# Nanobody substitutions against a DUF3572 family protein

The target is a DUF3572 family protein from Alphaproteobacteria.

Target sequence: MDKDRAEIISINCLSFIAADEKYLAGYLNLTGTDIYQLKKNTENPDEMPSILASVLDYLMQNETYLIEFSEVYEVDPTDIQKARRLFPGADLF

Starting nanobody, numbered sequentially along the chain: QVQLQESGGGLVQAGGSLRLSCAASEHPKNINALGWFRQAPGKEREFVAAIYTFISRTYYADSVKGRFTISRDNAKRTQYLQMSSLKPEDTAVYYCAAFQPSSRDPARAKATYWGQGTQVTVSS

Modelled complex:
């Protein structure tokens, strides 16, 4: 999987989470941030890869969210796992 | 009921510039990106540029990279395409769109909403 495809998957996942109040609140609580700081950090190229990693990890920790995202965005769940490998912290698993 | 309305198209000489605008009548739903596509006579519609709605990440077709800039103003429900260094090959009907980019091929993104199109003609 190339980096451009992995980025699109991950940003689509971020958009999916941000579109649901419950999913967004859970993500912000888990990562200890708020929506304004999250958006600001996505503008920083040094922060963006870690944000995308945390978004994929959040999605993969909840099977129900993962299945729903995969259906809405027509993404194979195994491609989400492959995309995760291209972002920081993948070696810890 | 969401309607996208393009403006700013027209005739321009090669090397010139145009700015396309696209306003939405209300906020589009179930989309995460705004963008532009174009279709020349006898060709398939092709991707030009996109910008995500939640974050400011942008994508460009290789043929326009460095010459075109996409931007948006969410408060005005408007997106913009600044076109510079225009070539005769840029001649097409330009469609604004609100859509979900495809992870397989951004050029084949599913558009949920389309504008009616605006003609851009670049003369040599």

All structures and outcomes here are computed predictions, not laboratory measurements.

## Tyr52→Arg, Pro101→Asn, Lys110→Arg

A colleague thinks this variant binds more poorly than the template (the best design so far, initially the starting nanobody). Do you agree?

Prediction: Yes, expected binding is far weaker, and the variant cannot be placed reliably. In the template, Tyr52 in CDR2 rests against target Ile11 and hydrogen-bonds to target Asn12, which also bonds to the backbone of Pro101 in CDR3. Lys110 makes no lasting contact. Charged arginine may be a poor neighbor for hydrophobic Ile11.

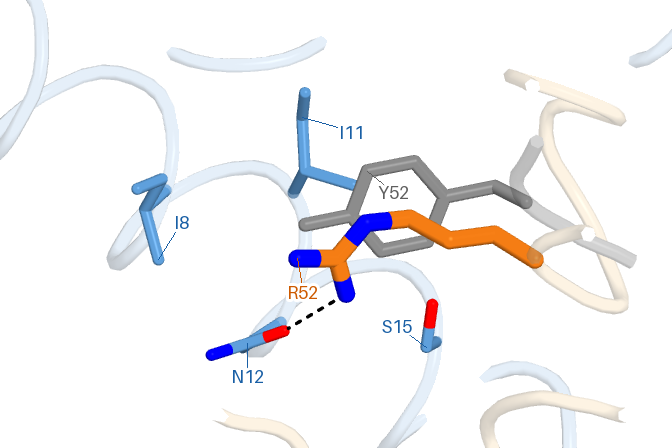
Tyr52→Arg, with the old side chain gray, the new one orange, and target Ile8, Ile11, Asn12 and Ser15 blue. Here and below, any dashes link polar atoms that lie close in one sampled model; the text follows the consensus of the predictions, so the two can differ.

## Ser56→Arg, Arg57→Leu, Tyr59→Asn

Are these gain-of-affinity substitutions?

Prediction: No, computed affinity falls sharply, leaving no dependable pose. In the template's CDR2, Ser56 has no regular partner, but Arg57 forms a salt bridge with target Glu7 and lies against target Ile11, while Tyr59 hydrogen-bonds to the same glutamate. Leucine has no charge, and asparagine may be too short to reach.

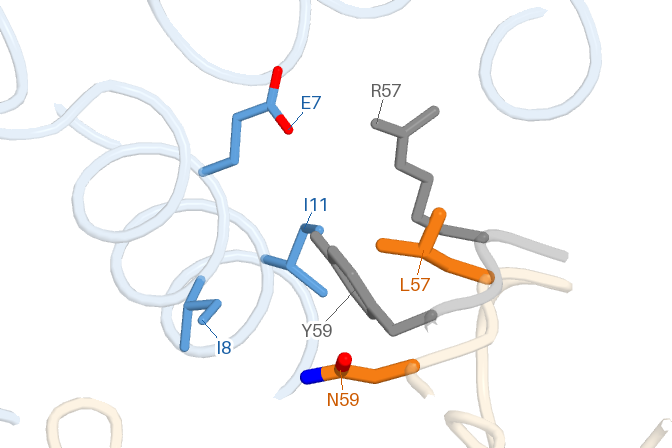
Arg57→Leu and Tyr59→Asn, with target Glu7, Ile8 and Ile11.

## Arg57→Leu, Gln100→Asp, Arg104→Val

Do these substitutions reduce binding?

Prediction: Yes, modelled binding drops steeply and the placement is uncertain. In CDR3, Gln100 normally touches target Tyr73, and Arg104 sits near the like-charged target Arg5. Valine removes that possible repulsion, but any benefit may be outweighed by again losing the Arg57 salt bridge.

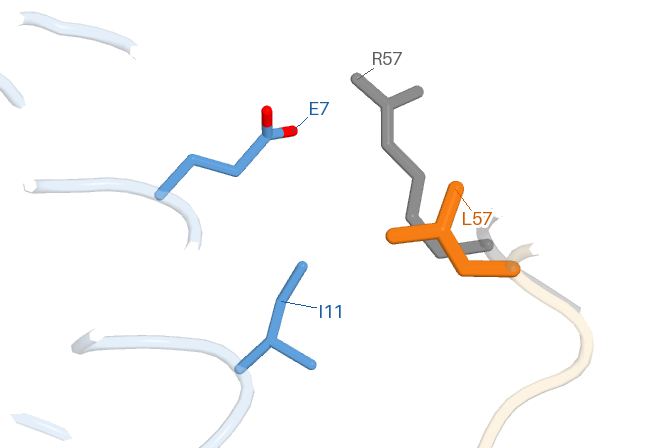
Arg57→Leu, with target Glu7 and Ile11.

## Tyr52→Asp, Arg57→Phe, Ser103→Gln

Is your colleague right to suspect that this variant binds more poorly than the template?

Prediction: Yes, expected binding is weaker, with no trustworthy pose. Aspartate puts a charge where the Tyr52 ring meets target Ile11, and phenylalanine cannot form a salt bridge with target Glu7. The template's Ser103 touches target Ile9 and bonds through its backbone to target Arg5, where glutamine may be too bulky.

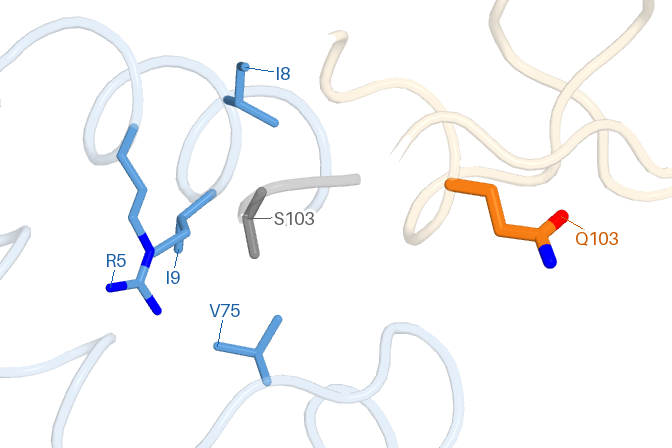
Ser103→Gln laid onto the template's pose, with target Arg5, Ile8, Ile9 and Val75.

## Tyr52→Phe, Phe54→Leu, Tyr59→Glu

Does this combination raise affinity?

Prediction: No, computed affinity is much lower, and no convincing complex emerges. The template's Phe54, in CDR2, nestles among target Leu14, Ala18, Ile35, Leu38 and Lys39, a largely hydrophobic pocket that leucine may fill less well. Glu59 brings negative charge toward target Glu7, and Phe52 lacks tyrosine's hydroxyl. Their separate effects are unknown.

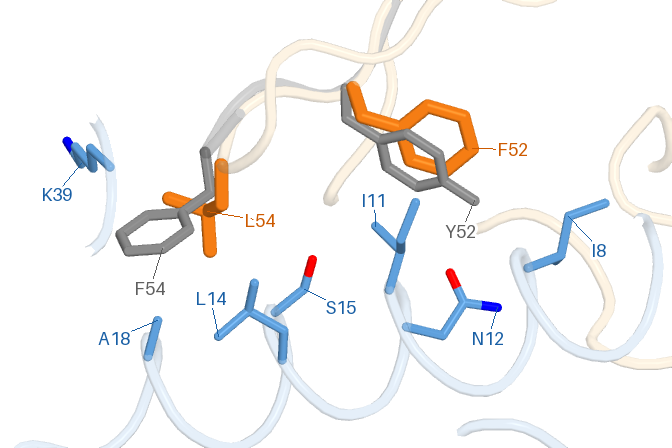
Phe54→Leu and Tyr52→Phe laid onto the template's pose, with target Ile11, Asn12, Leu14, Ala18 and Lys39.

## Asn32→Asp, Tyr52→Leu, Arg104→Lys

Does binding suffer with these substitutions?

Prediction: Yes, modelled binding is far weaker and the pose unresolved. Asn32 in CDR1 touches target Ser15 and, like Tyr52, hydrogen-bonds to target Asn12. Aspartate cannot donate a side-chain hydrogen bond, and leucine lacks both ring and hydroxyl, so this patch may loosen. Lys104 retains the positive charge that faces target Arg5.

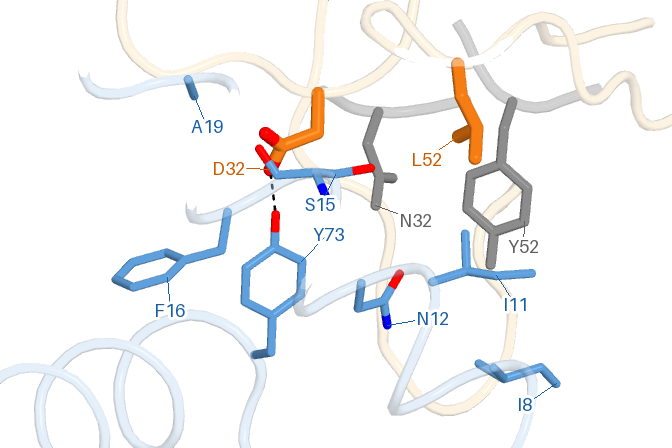
Asn32→Asp and Tyr52→Leu, with target Ile11, Asn12, Ser15 and Tyr73.

## Phe54→Met, Ser56→Thr, Ser103→Thr

Your colleague believes this variant binds more poorly than the template. What is your opinion?

Prediction: Your colleague is right: expected binding is much weaker, with no settled placement. Flexible methionine may fill the target's pocket less firmly than the Phe54 ring. Threonine adds a methyl group at position 56, which has no regular partner, and at 103, beside target Arg5 and Ile9.

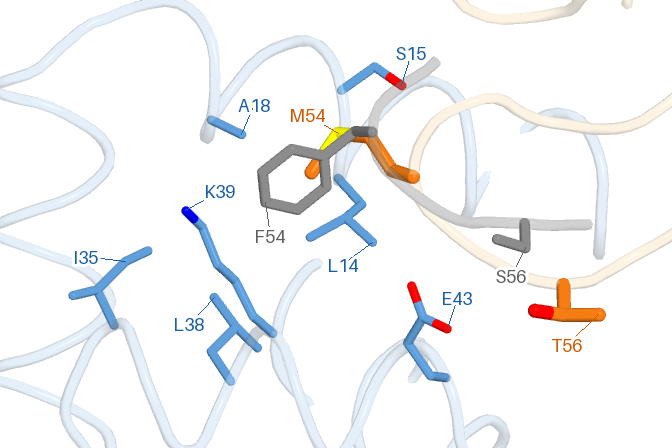
Phe54→Met and Ser56→Thr, with target Leu14, Ala18, Ile35, Leu38 and Lys39.

## Asn32→Phe, Tyr59→Gly, Pro106→Ala

Do these substitutions bring a gain in affinity?

Prediction: No, computed affinity drops greatly and the pose is unreliable. Phe32 and Gly59 cannot make the template's side-chain hydrogen bonds to target Asn12 and Glu7, a plausible cause. Alanine also replaces the CDR3 proline that leans on target Ile8.

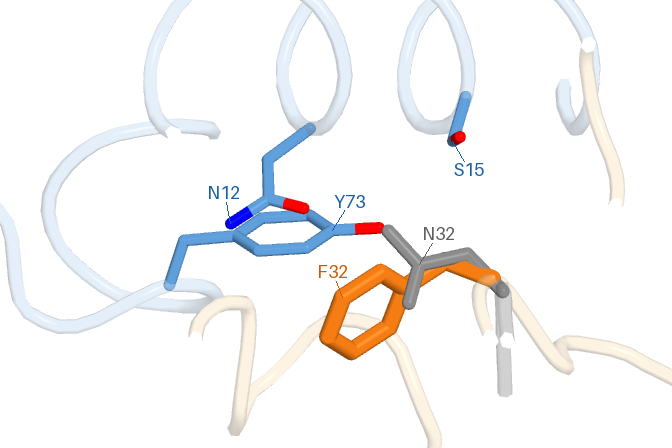
Asn32→Phe laid onto the template's pose, with target Asn12, Ser15 and Tyr73.

## Gln100→Tyr, Pro106→Ile, Lys110→Pro

Does this combination reduce binding?

Prediction: No, modelled binding holds about level, and the template stays. Tyr100 meets target Tyr73 as glutamine does, Ile106 gives up the contact with target Ile8, and position 110 still has no steady partner. These CDR3 positions appear tolerant, although opposing effects could cancel.

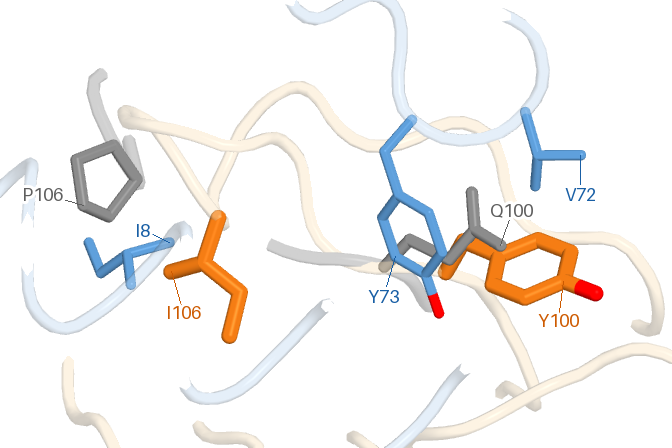
Gln100→Tyr and Pro106→Ile, with target Ile8, Val72 and Tyr73.

## Tyr52→Phe, Ser102→Gly, Ala107→Arg

Is it true, as your colleague thinks, that this variant binds more poorly than the template?

Prediction: No, it is expected to bind far more strongly, and it becomes the template. Phe52 gives up the hydrogen bond to target Asn12 but covers target Ile8 as well as Ile11. Arg107 also reaches Ile8, where alanine has no steady contact. Position 102 trades a faint touch on Ile8 for equally faint ones on target Val72 and Tyr73.

The pose shifts: the binder's Ile55 gains target Leu14 and Met48, and Tyr59 gains target Asp4. Contacts from Gln100 to target Tyr73 and Pro101 to target Asn12 disappear, as does the packing of Asn32 against target Ser15. Better hydrophobic coverage may explain the gain, but no substitution earns sole credit. Phe52 also appears in the much weaker variant with Leu54 and Glu59, so context matters.

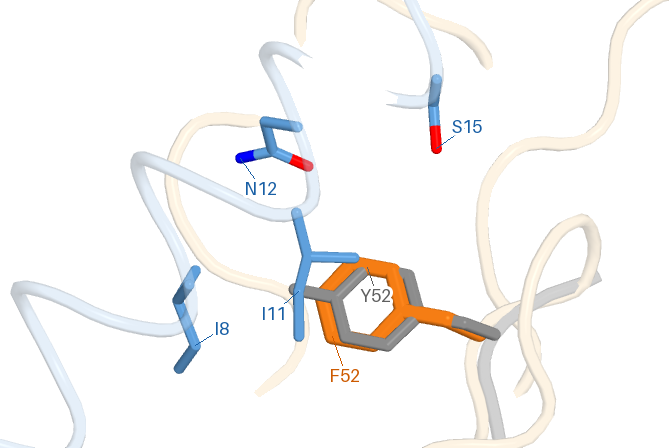
Tyr52→Phe, with target Ile8, Ile11, Asn12 and Ser15.

## Asn32→Thr, Arg57→Ala, Tyr59→Gln

Are these gain-of-affinity substitutions?

Prediction: No, computed affinity is far below the new template's, with no credible pose. Asn32 now hydrogen-bonds to target Asn12 and Ser15, which threonine may not reach. Alanine removes the salt bridge to target Glu7. Glutamine lacks the Tyr59 ring, which spans target Asp4, Ile8 and Ile11 while its hydroxyl holds Glu7.

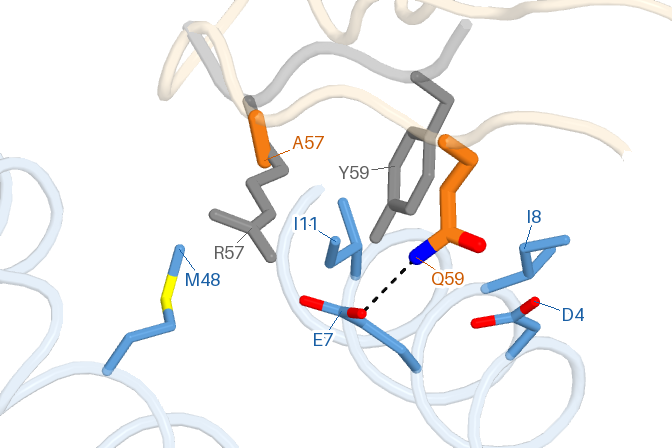
Tyr59→Gln and Arg57→Ala, with target Asp4, Glu7, Ile8, Ile11 and Met48.

## Phe52→Leu, Phe54→Tyr, Tyr59→Arg

Do these substitutions weaken binding?

Prediction: Yes, modelled binding falls heavily and the placement is doubtful. Leu52 and Arg59 remove the rings covering target Ile8 and Ile11, a loss that arginine's possible attraction to target Glu7 apparently cannot offset. Tyr54 may force a polar hydroxyl into the pocket around target Leu14 and Ile35.

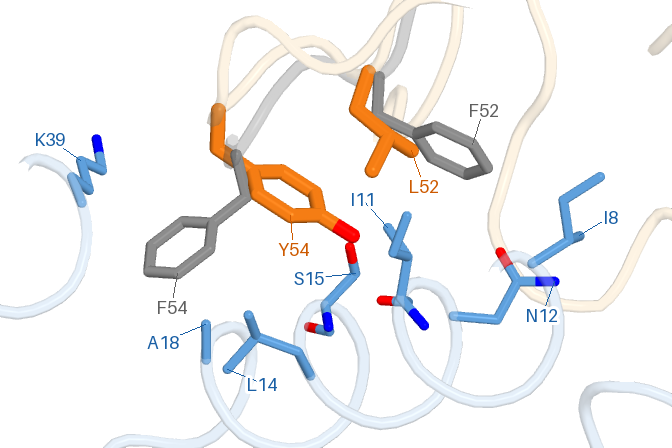
Phe54→Tyr and Phe52→Leu laid onto the template's pose, with target Ile8, Ile11, Leu14, Ala18 and Lys39.

## Tyr59→Phe, Gly102→Thr, Asp105→His

Your colleague expects poorer binding from this variant than from the template. Do you?

Prediction: Yes, expected binding is far weaker. Phe59 still covers target Ile8 and Ile11 but loses the hydrogen bond to target Glu7 and the contact with target Asp4. Thr102 grazes Ile8 instead of target Val72 and Tyr73, and His105 loses aspartate's contact with Ile8. Several starting contacts return while Ile55 leaves target Met48, suggesting a slide toward the earlier arrangement.

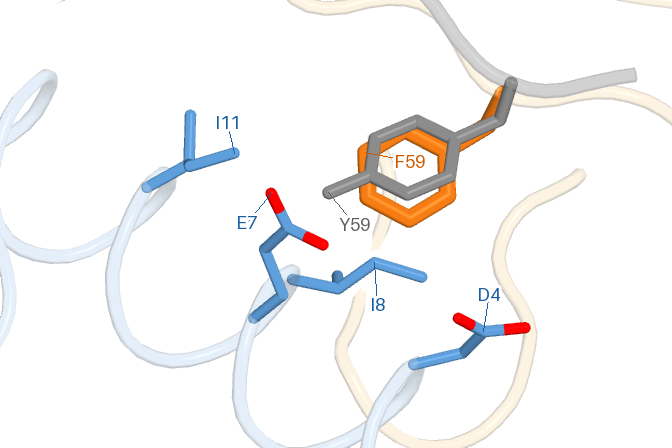
Tyr59→Phe, with target Asp4, Glu7, Ile8 and Ile11.

## Phe54→His, Ser103→Arg, Arg107→Tyr

Does affinity improve with this combination?

Prediction: No, computed affinity is much reduced, and no reliable pose remains. Histidine is probably too polar for the pocket Phe54 occupies. Arg103 adds bulk and charge where serine only brushes target Asn12 and Tyr73, and Tyr107 replaces the arginine lying against target Ile8.

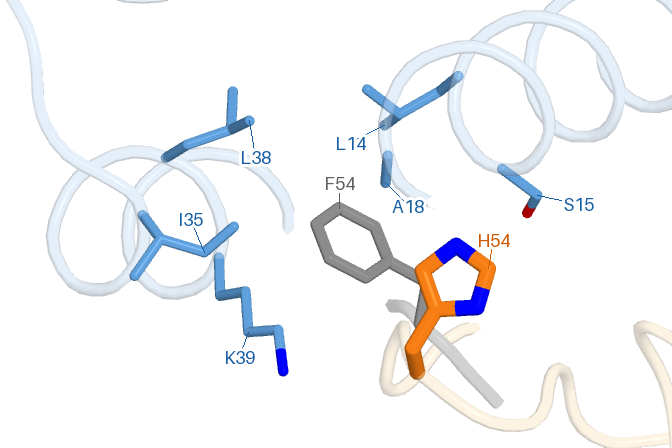
Phe54→His laid onto the template's pose, with target Leu14, Ala18, Ile35, Leu38 and Lys39.

## Asn32→Pro, Pro101→Leu, Gly102→Ser

Do these substitutions reduce binding?

Prediction: Yes, modelled binding is far weaker. Pro32 forfeits the hydrogen bonds to target Asn12 and Ser15. Leu101 gains a backbone bond to Asn12, and Ser102 grazes target Ile8. The pose shifts, pulling Phe52 off Ile8, Ile55 off target Met48 and Tyr59 off target Asp4. Threonine at 102 accompanies a similar retreat, hinting that the improved pose needs glycine's small size or flexibility.

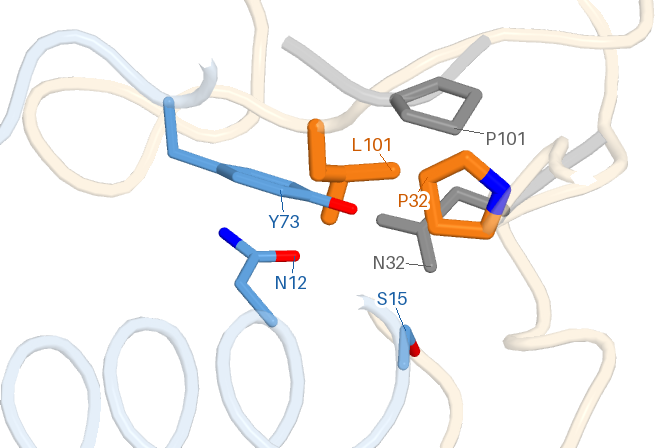
Asn32→Pro and Pro101→Leu, with target Asn12, Ser15 and Tyr73.

## Asn30→Gly, Pro101→Glu, Arg104→Ser

Would you agree with your colleague that this variant binds more poorly than the template?

Prediction: No, it is expected to bind more strongly, and it becomes the template. Ser104 removes the positive charge near target Arg5 and bonds to it through the backbone, while keeping the backbone bond to target Asn12. Ser103 now bonds to Asn12 too, and Asn32 switches its hydrogen bonding from target Asn12 and Ser15 to Tyr73.

Glu101 only skims target Ala19 and Tyr73, and position 30 in CDR1 has no steady contact before or after. Relieved repulsion may let CDR3 settle closer, although Ser104 is not tested alone, and uncharged Val104 does not rescue the earlier variant lacking Arg57.

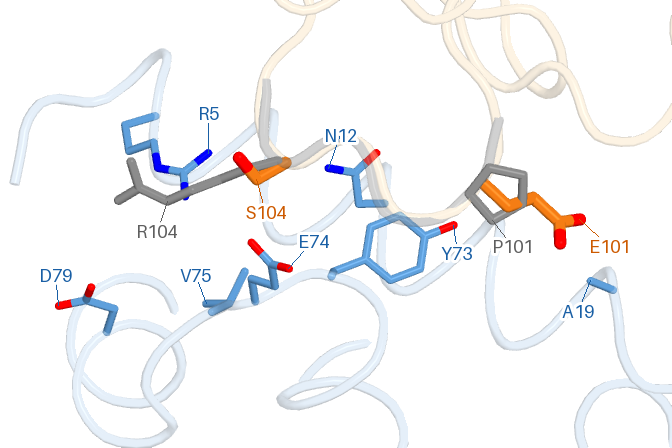
Arg104→Ser and Pro101→Glu, with target Arg5, Asn12, Ala19 and Tyr73.

## Phe54→Met, Ile55→Met, Gly102→Asp

Do these substitutions yield a gain in affinity?

Prediction: No, computed affinity falls greatly. Met54 touches target Leu14 and Ser15 but misses Ala18, Ile35 and Lys39. Met55 keeps target Thr42 and Met48, trading Ile11 for Leu14, Ile51 and Leu52. Asp102, like glycine, only brushes target Val72 and Tyr73. Glu101 gains a backbone bond to Tyr73, while Ser103 loses its own to target Asn12. The new contacts apparently cannot compensate for the underfilled pocket.

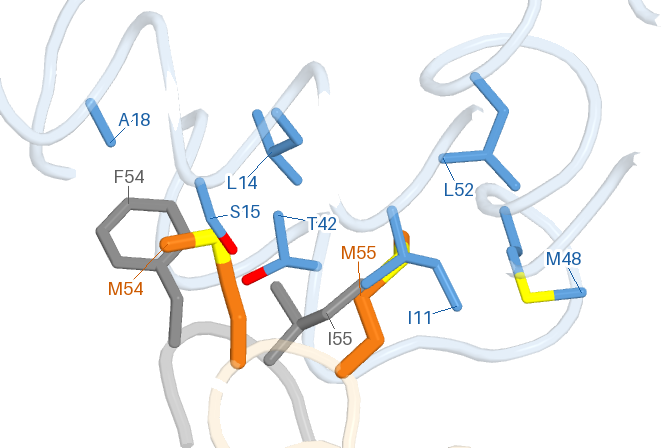
Ile55→Met and Phe54→Met, with target Ile11, Leu14, Ala18, Thr42, Met48 and Leu52.

## Phe52→Trp, Phe54→Met, Ser104→Tyr

Does this combination lower binding?

Prediction: Yes, modelled binding is much weaker. Trp52 keeps target Ile8 and Ile11, but Met54 again misses target Ile35 and Lys39, despite a new backbone bond to target Thr42. Tyr104 loses the backbone bonds to target Arg5 and Asn12. Ser103 also releases Asn12, and Asp105 loses its salt bridge to Arg5, suggesting that bulk unsettles CDR3. Arg57 gains a salt bridge to target Asp4 and Asn32 returns to Asn12, without restoring predicted affinity.

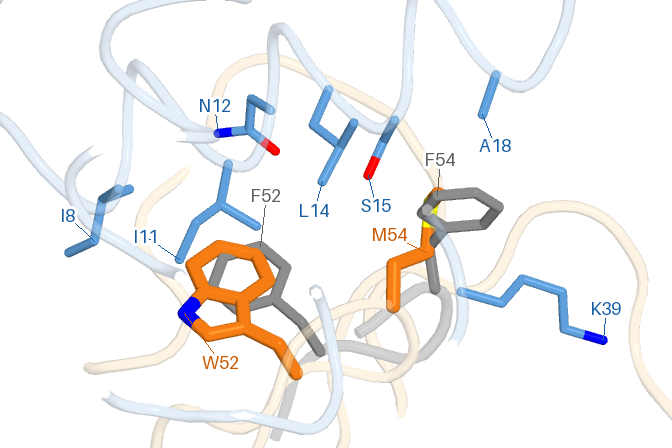
Phe54→Met and Phe52→Trp, with target Ile8, Ile11, Leu14, Ser15, Ala18 and Lys39.

## The resulting design

The best design carries Tyr52→Phe, Ser102→Gly and Ala107→Arg, followed by Asn30→Gly, Pro101→Glu and Arg104→Ser. It is predicted to bind far better than the starting nanobody, with a confidently modelled interface.

Final sequence: QVQLQESGGGLVQAGGSLRLSCAASEHPKGINALGWFRQAPGKEREFVAAIFTFISRTYYADSVKGRFTISRDNAKRTQYLQMSSLKPEDTAVYYCAAFQEGSSDPRRAKATYWGQGTQVTVSS

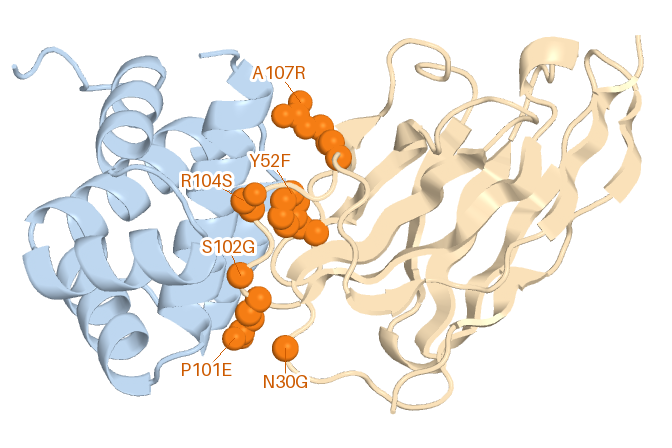
The final complex, with the target pale blue, the binder pale orange, and side chains that differ from the start as orange spheres.

## What this target wants from a binder

The predictions favor a hydrophobic CDR2 laid against the target's helices. Phe54 fills the pocket of target Leu14, Ala18, Ile35 and Lys39, Phe52 covers target Ile8 and Ile11, and Ile55 reaches target Ile11, Thr42 and Met48. Target Glu7 is best met by a positive charge at binder position 57 and a hydroxyl-bearing ring at 59.

In CDR3, the predictions favor glycine at 102 and small serines at 103 and 104, whose backbones bond to target Asn12 and, from 104, to Arg5. Asp105 pairs with that arginine and joins Pro106 and Arg107 around target Ile8. In CDR1, Asn32 supplies a hydrogen bond to target Tyr73.

The predictions disfavor replacing Asn32, Phe54, Arg57 or Tyr59, removing the ring at 52, enlarging positions 102 to 104, or placing positive charge near target Arg5. Positions 100, 106 and 110 seem more forgiving, at least in the starting design. Because substitutions always come in groups, each single-position preference remains an inference.